Redesigning a nanobody against a Bacteroidales deaminase-reductase domain protein

The starting design is a nanobody of 113 residues, set against a bacterial bifunctional deaminase-reductase C-terminal domain-containing protein from Bacteroidales. All the structures and binding effects here are computed, and none has been measured.

The target sequence, which may cover just one domain: MAKVQILTFQSIDGYMVEGCKEQYPSLYDERAVLYQGATFILNADSPLSMLMEDLENECNDAVYLIEALPRNESIINTMLQMRLVDEIVICTVPVLQGNGTRLFRTCIPPATCWESESTSISKNGTVRTVFRKIGPFDKNRV

The starting nanobody: QVQLQESGGGLVQPGGSLRLSCAASGTTIENNSLGWYRQAPGKERELVASIYEEDRTYYAESVEGRFTISRDNVKNTLYLQMNSLKPEDTAMYYCRDQSTNSWGQGTQVTVSS

Folding the sequences together gives this model.
Amino acid sequence: MAKVQILTFQSIDGYMVEGCKEQYPSLYDERAVLYQGATFILNADSPLSMLMEDLENECNDAVYLIEALPRNESIINTMLQMRLVDEIVICTVPVLQGNGTRLFRTCIPPATCWESESTSISKNGTVRTVFRKIGPFDKNRV
Amino acid sequence: QVQLQESGGGLVQPGGSLRLSCAASGTTIENNSLGWYRQAPGKERELVASIYEEDRTYYAESVEGRFTISRDNVKNTLYLQMNSLKPEDTAMYYCRDQSTNSWGQGTQVTVSS
């Protein structure tokens, strides 16, 4: 089954963090590993029609990855509203940044539930959590 | 249809330099996620260098400081400048475009005295 992942890098206090080697060496390596493992890397210019055709192909095991960067916010919002996203990967850097750009500033479809699929800690202390889509928010499920 | 064609491989002495090229057709590489991989005999294919949107780059530790990845958007070509080559760099080198799920056929680099 093909899978669509959103990848995000954030500080403890929820600000976007870029994976520059000099500033954040653990993000630099972690980002490279996650990008290398993807079949396709999506961005704001990616044609969603081709993605939707691939997702209908049950023999396809492709992994589609899009990083939550400011320029990708609009396409990510569209993908979330269309319920195309299967997983959200959150990499938390162990810093308080104090300012910057928030993730998912303008997207926010109706509230939805996600389940924690895995959590891992890199040797440099970055925490990666994978959330899998389960559906609309239902307080009886939590 | 997307095609990637590597060139610029060859035989070179230790300490020498080579510049690999990967000419792309069927896609515009300007904002694509691109990379160079290599595979030595008996070893798994490994990432060497990658270039992403806004020309953000990654280098494997074994090549950092010696190799430089770049792209020429006018020529629609990805490059790998390889300096201070070592025998350990001997491998088949491949380019990959992850925006289109495409691989080239490879070009051989051999570093030997």
């Amino acid at each position: 089954m093909a899978k669509v992942q959103i990848l995000t890098f954030q500080s403890i206090d929820g600000y976007m963090v870029e994976g520059c080697k000099e500033q954040y060496p653990s993000l630099y390596d972690e980002r490279a590993v996650l990008y290398q493992g993807a079949t396709f890397i999506l961005n704001a210019d990616s044609p969603l029609s081709m993605l939707m055709e691939d997702l209908e192909n049950e023999c396809n095991d492709a992994v589609y990855l899009i990083e939550a960067l400011p320029r990708n916010e609009s396409i990510i919002n569209t993908m979330l509203q269309m319920r195309l996203v299967d997983e959200i990967v959150i990499c938390t850097v162990p810093v308080l940044q104090g300012n910057g750009t928030r993730l998912f500033r303008t997207c926010i479809p109706p509230a939805t539930c996600w389940e924690s699929e895995s959590t891992s800690i890199s040797k440099n202390g970055t925490v990666r959590t994978v959330f899998r889509k389960i559906g609309p928010f239902d307080k009886n499920r939590v | 249809q997307v095609q990637l064609q590597e060139s610029g491989g060859g035989l070179v002495q230790p300490g020498g330099s080579l510049r690999l090229s990967c000419a792309a057709s069927g896609t515009t590489i300007e904002n694509n996620s691109l990379g160079w991989y290599r595979q030595a005999p008996g070893k798994e294919r490994e990432l060497v260098a990658s270039i992403y949107e806004e020309d953000r780059t990654y280098y494997a530790e074994s090549v950092e400081g010696r190799f430089t990845i770049s792209r020429d958007n006018v020529k629609n070509t990805l490059y790998l400048q390889m300096n201070s080559l070592k025998p350990e760099d001997t491998a088949m080198y491949y380019c990959r475009d992850q925006s289109t799920n495409s691989w080239g056929q490879g070009t051989q680099v051999t570093v030997s005295s």

Residues are numbered sequentially along each chain, without an antibody numbering scheme. The nanobody's CDR2 lies along a target helix, with Y52 against the target's Y35 and Y58 against its Y28 and A32. CDR3 meets a target strand, where the binder's Q98 forms a backbone hydrogen bond with I41. CDR1 reaches the target's I41 and N43. From the framework, Y37 and L47 rest on the target's Q36, and E64 forms a salt bridge with its K21.

Each trial mutates the best design so far, called the template, and is compared with it. Mutations are always in the nanobody.

1. What happens with Y58->L in CDR2? The mutation is predicted to be deleterious. Tyrosine lies against the target's Y28 and A32, while leucine keeps Y28 and trades A32 for R31 and Y35. The binder's Y37 and R96 also lose their contacts with the target's Q36. A branched side chain seems to sit differently on this helix than a flat ring does.

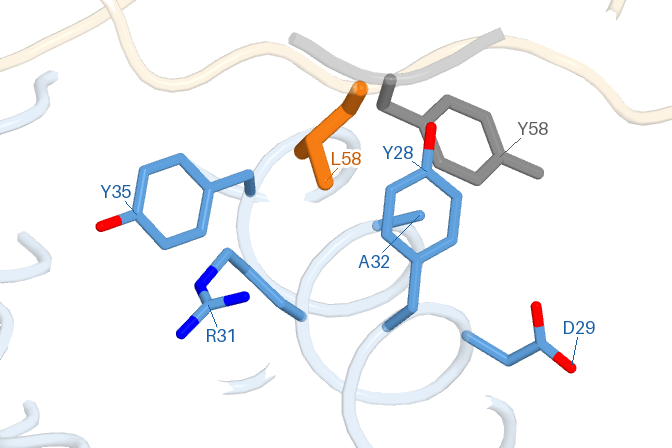
Y58->L beside target residues Y28, R31, A32 and Y35, with the old side chain in gray, the new one in orange and the target in blue. The close-ups each come from a single predicted structure, whose polar contacts are dashed; the discussion ignores those that don't recur across predictions.

2. How does R56->K, also in CDR2, compare? This one is predicted to be neutral, and the template stays. Arginine puts a positive charge close to the target's positive R31, and lysine does the same, so any repulsion presumably remains.

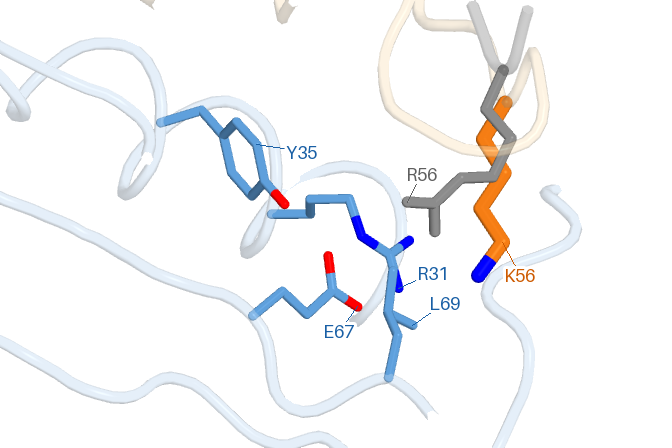
R56->K with the target's R31, Y35, E67 and L69.

3. What about Y52->I in the same loop? The swap is predicted to be harmless but brings no gain, so Y52 is kept. Both side chains press against the target's Y35, which suggests that a hydrophobic surface is enough here, with or without a ring.

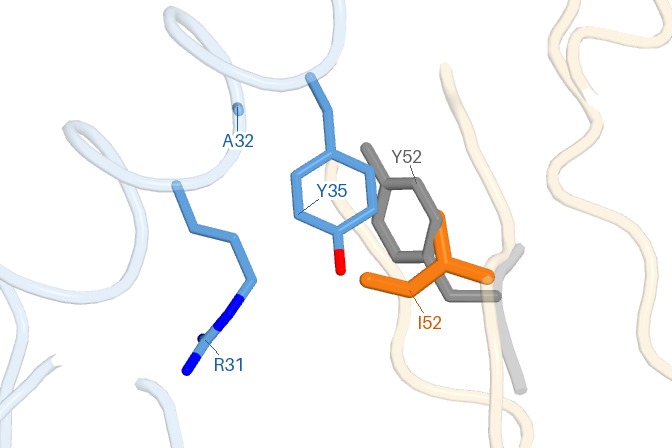
Y52->I with the target's R31, A32 and Y35.

4. What follows from S99->H, T100->Q and N101->H in CDR3? Together they are predicted to be very harmful, and the model can no longer place the nanobody with confidence. In the template, S99 grazes the target's F40 and I41, T100 grazes F40, and N101 sits against T39 and F40. Three larger side chains may crowd the strand, but no one of them can be singled out.

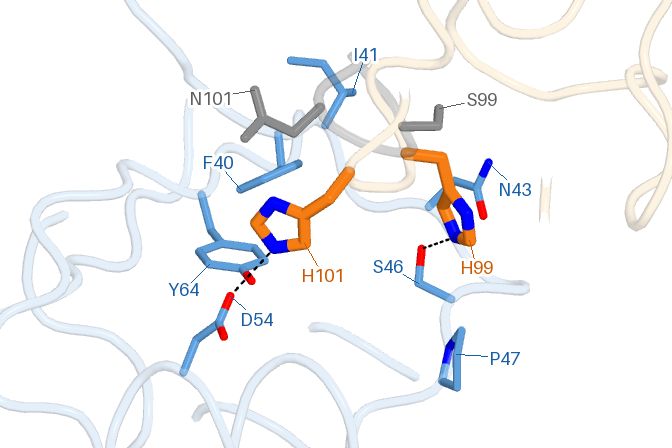
S99->H and N101->H near the target's F40, I41 and N43.

5. And N31->G in CDR1, with S99->N and T100->I in CDR3? The combination is predicted to be beneficial and becomes the template. The binder's G31 keeps the hydrogen bond to the target's N43, which runs through the backbone and needs no side chain. N99 rests on the target's I41 and hydrogen bonds to its backbone, where serine made only slight contact. I100, like threonine, just brushes the target's F40. Meanwhile the binder's Y37 leaves the target's Q36, and R96 loses its bonds to the backbone of the target's Q36 and A38. The new hold on the strand is a plausible source of the gain, though the three mutations are not tested separately.

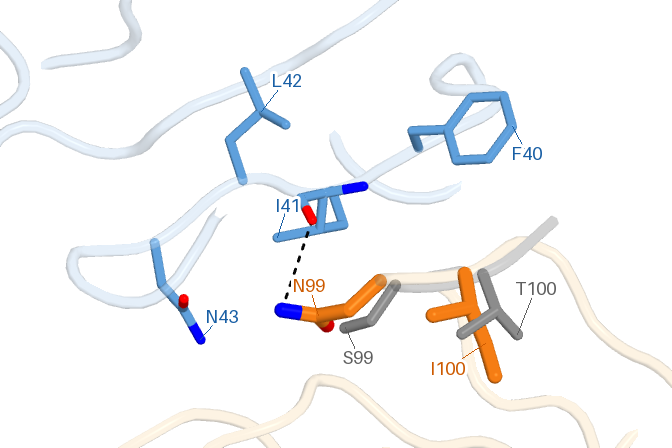
S99->N and T100->I along the target's F40, I41, L42 and N43.

6. What do E53->N and T57->L in CDR2 do alongside N99->I? A strongly deleterious effect is predicted. In this template E53 lies against the target's L69, and asparagine keeps that contact while adding hydrogen bonds to Y35 and E67. Position 57 only skims the target's Y28 either way. I99 still rests on the target's I41, but its side chain cannot hydrogen bond to the backbone there. Elsewhere, the binder's L47 leaves the target's Q36, R56 gains a salt bridge to the target's E18, and R96 regains its bond to the target's A38. Losing the bond at 99 or the charge at 53 may outweigh these additions.

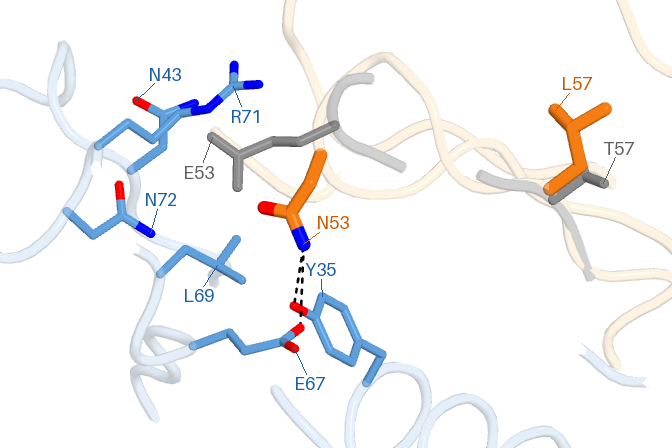
E53->N and T57->L with the target's Y35, E67, L69 and R71.

7. How does Y58->R fare? It is predicted to be very harmful. Arginine still lies against the target's Y28 and A32, and the backbones of binder residues 57 and 58 gain hydrogen bonds to Y28, although the binder's Y52 loses contact with the target's R31. These changes do little to explain so large a drop. One possibility is that another positive charge is unwelcome near that target arginine.

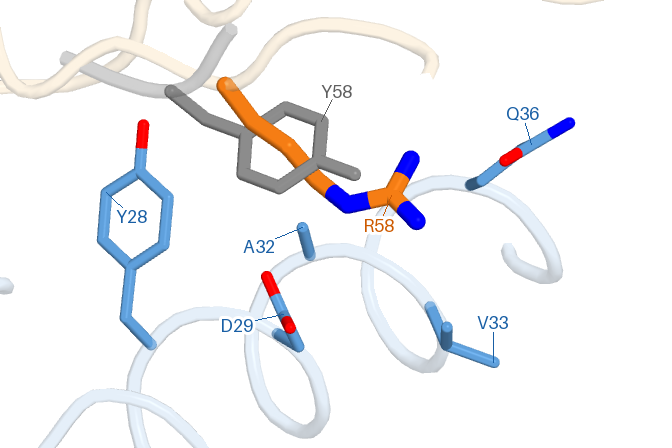
Y58->R with the target's Y28, D29, A32 and Q36.

8. What does Y59->W do, one position along in CDR2? The prediction is that it is harmful. Y59 hydrogen bonds through its backbone to the target's Y28, whereas tryptophan loses that bond and only grazes the target's K21. The bond from the binder's G31 to the target's N43 goes too. The larger ring may nudge the backbone out of position, showing how a side chain could matter even to a backbone contact.

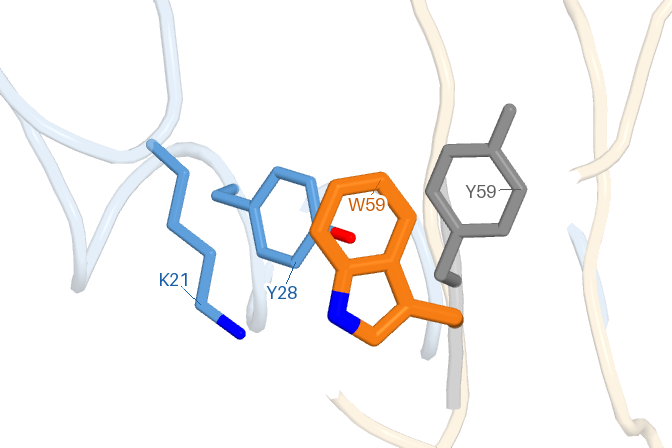
Y59->W with the target's K21 and Y28.

9. What comes of E53->L and E54->D in CDR2, plus N101->V in CDR3? The set is predicted to be highly deleterious and yields no reliable binding pose. In the template, E53 meets the target's L69, E54 lightly touches R71, and N101 rests on T39 and F40. The mutations remove one acid near the target's R71, shorten another and alter the contact with the strand, and any of these could contribute.

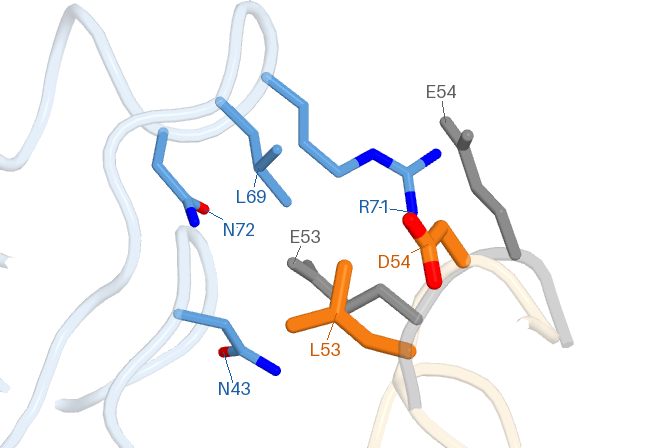
E53->L and E54->D laid onto the template's pose, near the target's L69, R71 and N72.

10. How about S33->R, Y59->L and I100->P, one in each CDR? These are predicted to be severely harmful, again leaving the pose uncertain. The small S33 fits against the target's I41, where arginine may lack room. Y59 carries the backbone bond to the target's Y28. I100 hardly meets the target's F40, but proline restricts the backbone and could bend the loop beside N99. The trial cannot separate these possibilities.

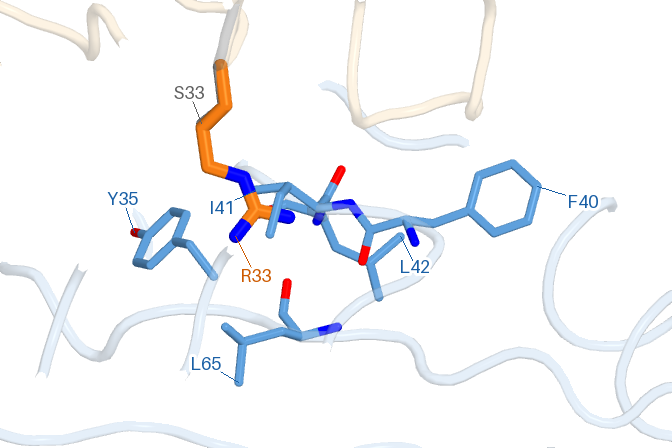
S33->R laid onto the template's pose, with the target's Y35, F40, I41 and L42.

11. What is the effect of N32->E in CDR1 with E53->L and T57->R in CDR2? The trio is predicted to be strongly deleterious. N32 lightly touches the target's N43, while glutamate finds no lasting partner. Leucine at 53 only grazes the target's Y35, L69 and N72, giving up glutamate's firmer contact with L69. Position 57 stays at the fringe of the target's Y28. The binder thus gains two charges with no evident partners and loosens a contact, which may together account for the result.

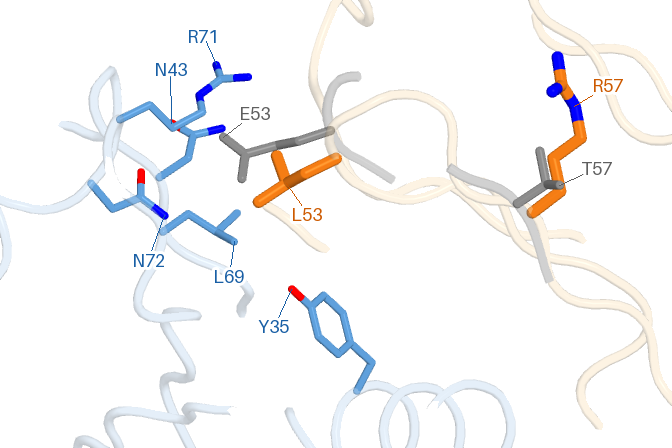
E53->L and T57->R with the target's Y35, L69, R71 and N72.

12. What happens with Y58->E? The mutation is predicted to be very harmful. Glutamate keeps contact with the target's Y28 and forms a salt bridge with its R31, but leaves A32, and the whole nanobody shifts. The binder's L47 and A60 gain contacts on the helix, while G31 loses the target's N43, S33 loses I41, and R56 loses a salt bridge it has with the target's E67. The new charge pair appears to come at the expense of the wider fit.

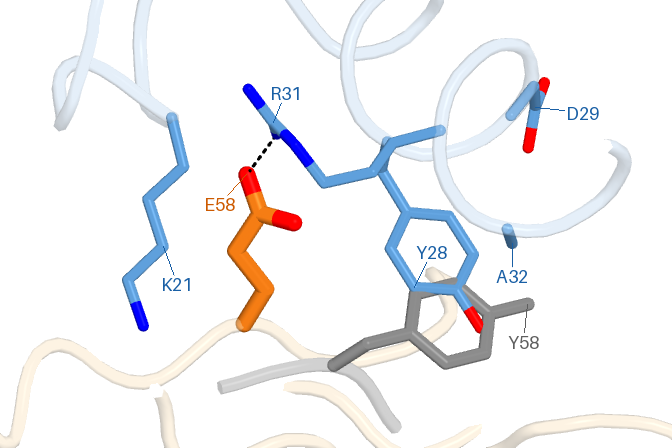
Y58->E with the target's Y28, D29, R31 and A32.

13. And Y58->I? Isoleucine is predicted to be deleterious. It keeps the tyrosine's contacts with the target's Y28 and A32 and adds R31. Farther away, the binder's E53 gains contact with the target's R71, while N99 no longer rests on the target's I41. As with leucine, hydrophobicity alone seems unable to stand in for the tyrosine's shape.

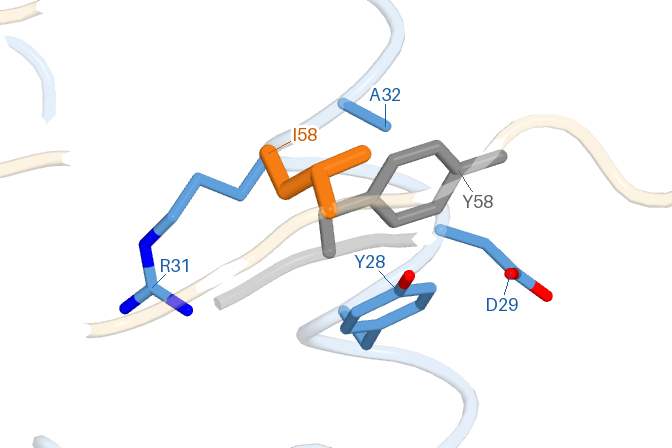
Y58->I with the target's Y28, D29, R31 and A32.

14. What do E53->K, R56->L and Y58->D do to CDR2? They are predicted to be highly deleterious, and no dependable pose emerges. The mutations reverse the charge beside the target's L69 and R71, remove the arginine that contacts its R31 and E67, and replace the ring on its Y28 and A32 with a short acid. Glutamate's result makes position 58 a suspect, but the blame cannot be divided.

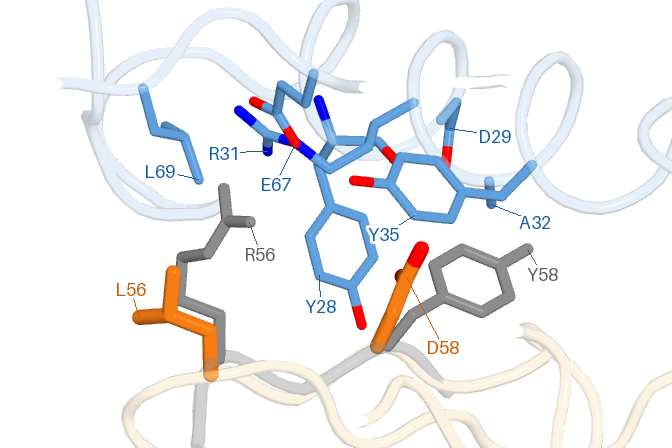
R56->L and Y58->D laid onto the template's pose, with the target's Y28, R31, A32 and E67.

15. How does R56->S turn out? It is predicted to be helpful, and this design becomes the template. Arginine forms a salt bridge with the target's E67, but also presses against the like-charged R31. Serine gives up the bridge and hydrogen bonds to R31 instead. The binder's E54 now forms a salt bridge with that same target arginine, and E53 settles against the target's R71. Since lysine made no difference earlier, the likely advantage is a small, uncharged polar group that lets the target's R31 find better partners.

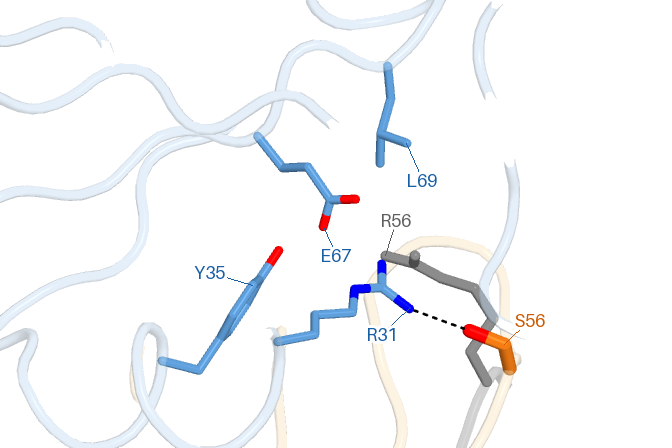
R56->S with the target's R31, Y35, E67 and L69.

16. What does Y58->W do? Tryptophan is predicted to be harmful. It keeps the target's A32 and adds a hydrogen bond to D29, but no longer lies against Y28, which the binder's S56 now contacts. The binder's Y59 also loses its bond to the target's Y28, and E64 no longer rests on the target's K21. The larger ring appears to unsettle this end of the interface.

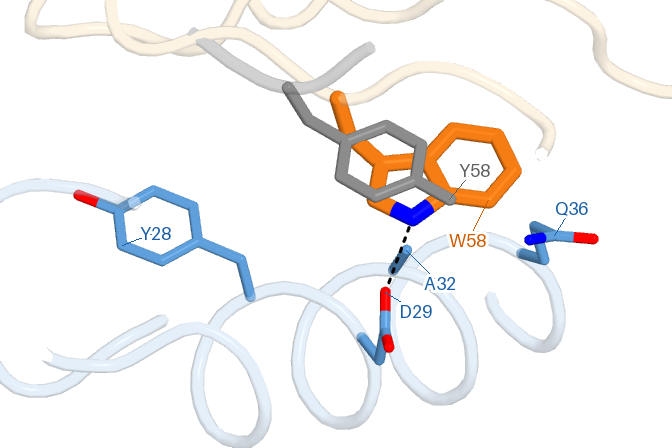
Y58->W with the target's Y28, D29, A32 and Q36.

The best design overall comes from trial 15 and carries N31->G, R56->S, S99->N and T100->I. It is predicted to bind far better than the starting nanobody, with a confidently modelled interface.

Its sequence: QVQLQESGGGLVQPGGSLRLSCAASGTTIEGNSLGWYRQAPGKERELVASIYEEDSTYYAESVEGRFTISRDNVKNTLYLQMNSLKPEDTAMYYCRDQNINSWGQGTQVTVSS

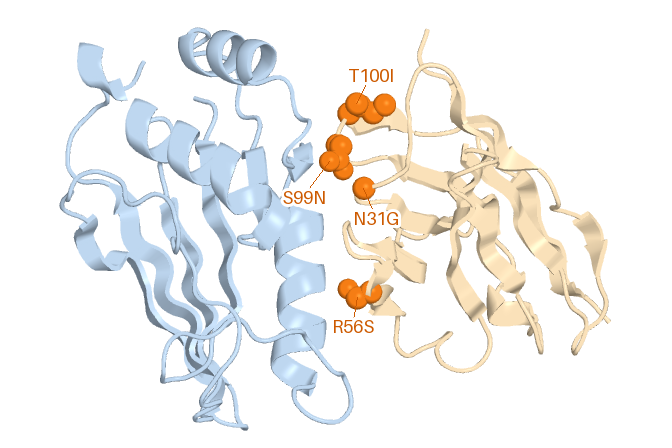
The final complex, with the target in pale blue, the nanobody in pale orange and the side chains that differ from the start as orange spheres.

So what does this target want? Along its helix, the predictions favor tyrosine at binder position 58, lying on the target's Y28 and A32. Leucine, isoleucine and tryptophan all fall short, and arginine and glutamate do much worse. Tyrosine is also preferred to tryptophan at 59, while either tyrosine or isoleucine at 52 can cover the target's Y35. Around the target's arginines, the predictions favor a small polar residue at 56 over a positive one. In the final model, the binder's S56 and E54 pair with the target's R31, and E53 pairs with its R71.

At the target's strand, the favored design uses the amide side chains of Q98, N99 and N101, with the first two hydrogen bonding to the target's backbone. The small G31 and S33 meet the target's N43 and I41, and the framework's L47 and E64 hold its Q36 and K21. The evidence for these positions, and for the two acids, comes from modelled contacts or combined mutations, so it is less direct. On balance, the predictions favor avoiding charge at 58, positive charge beside the target's R31, and added bulk that could disturb the backbone hydrogen bonds at either end of the interface.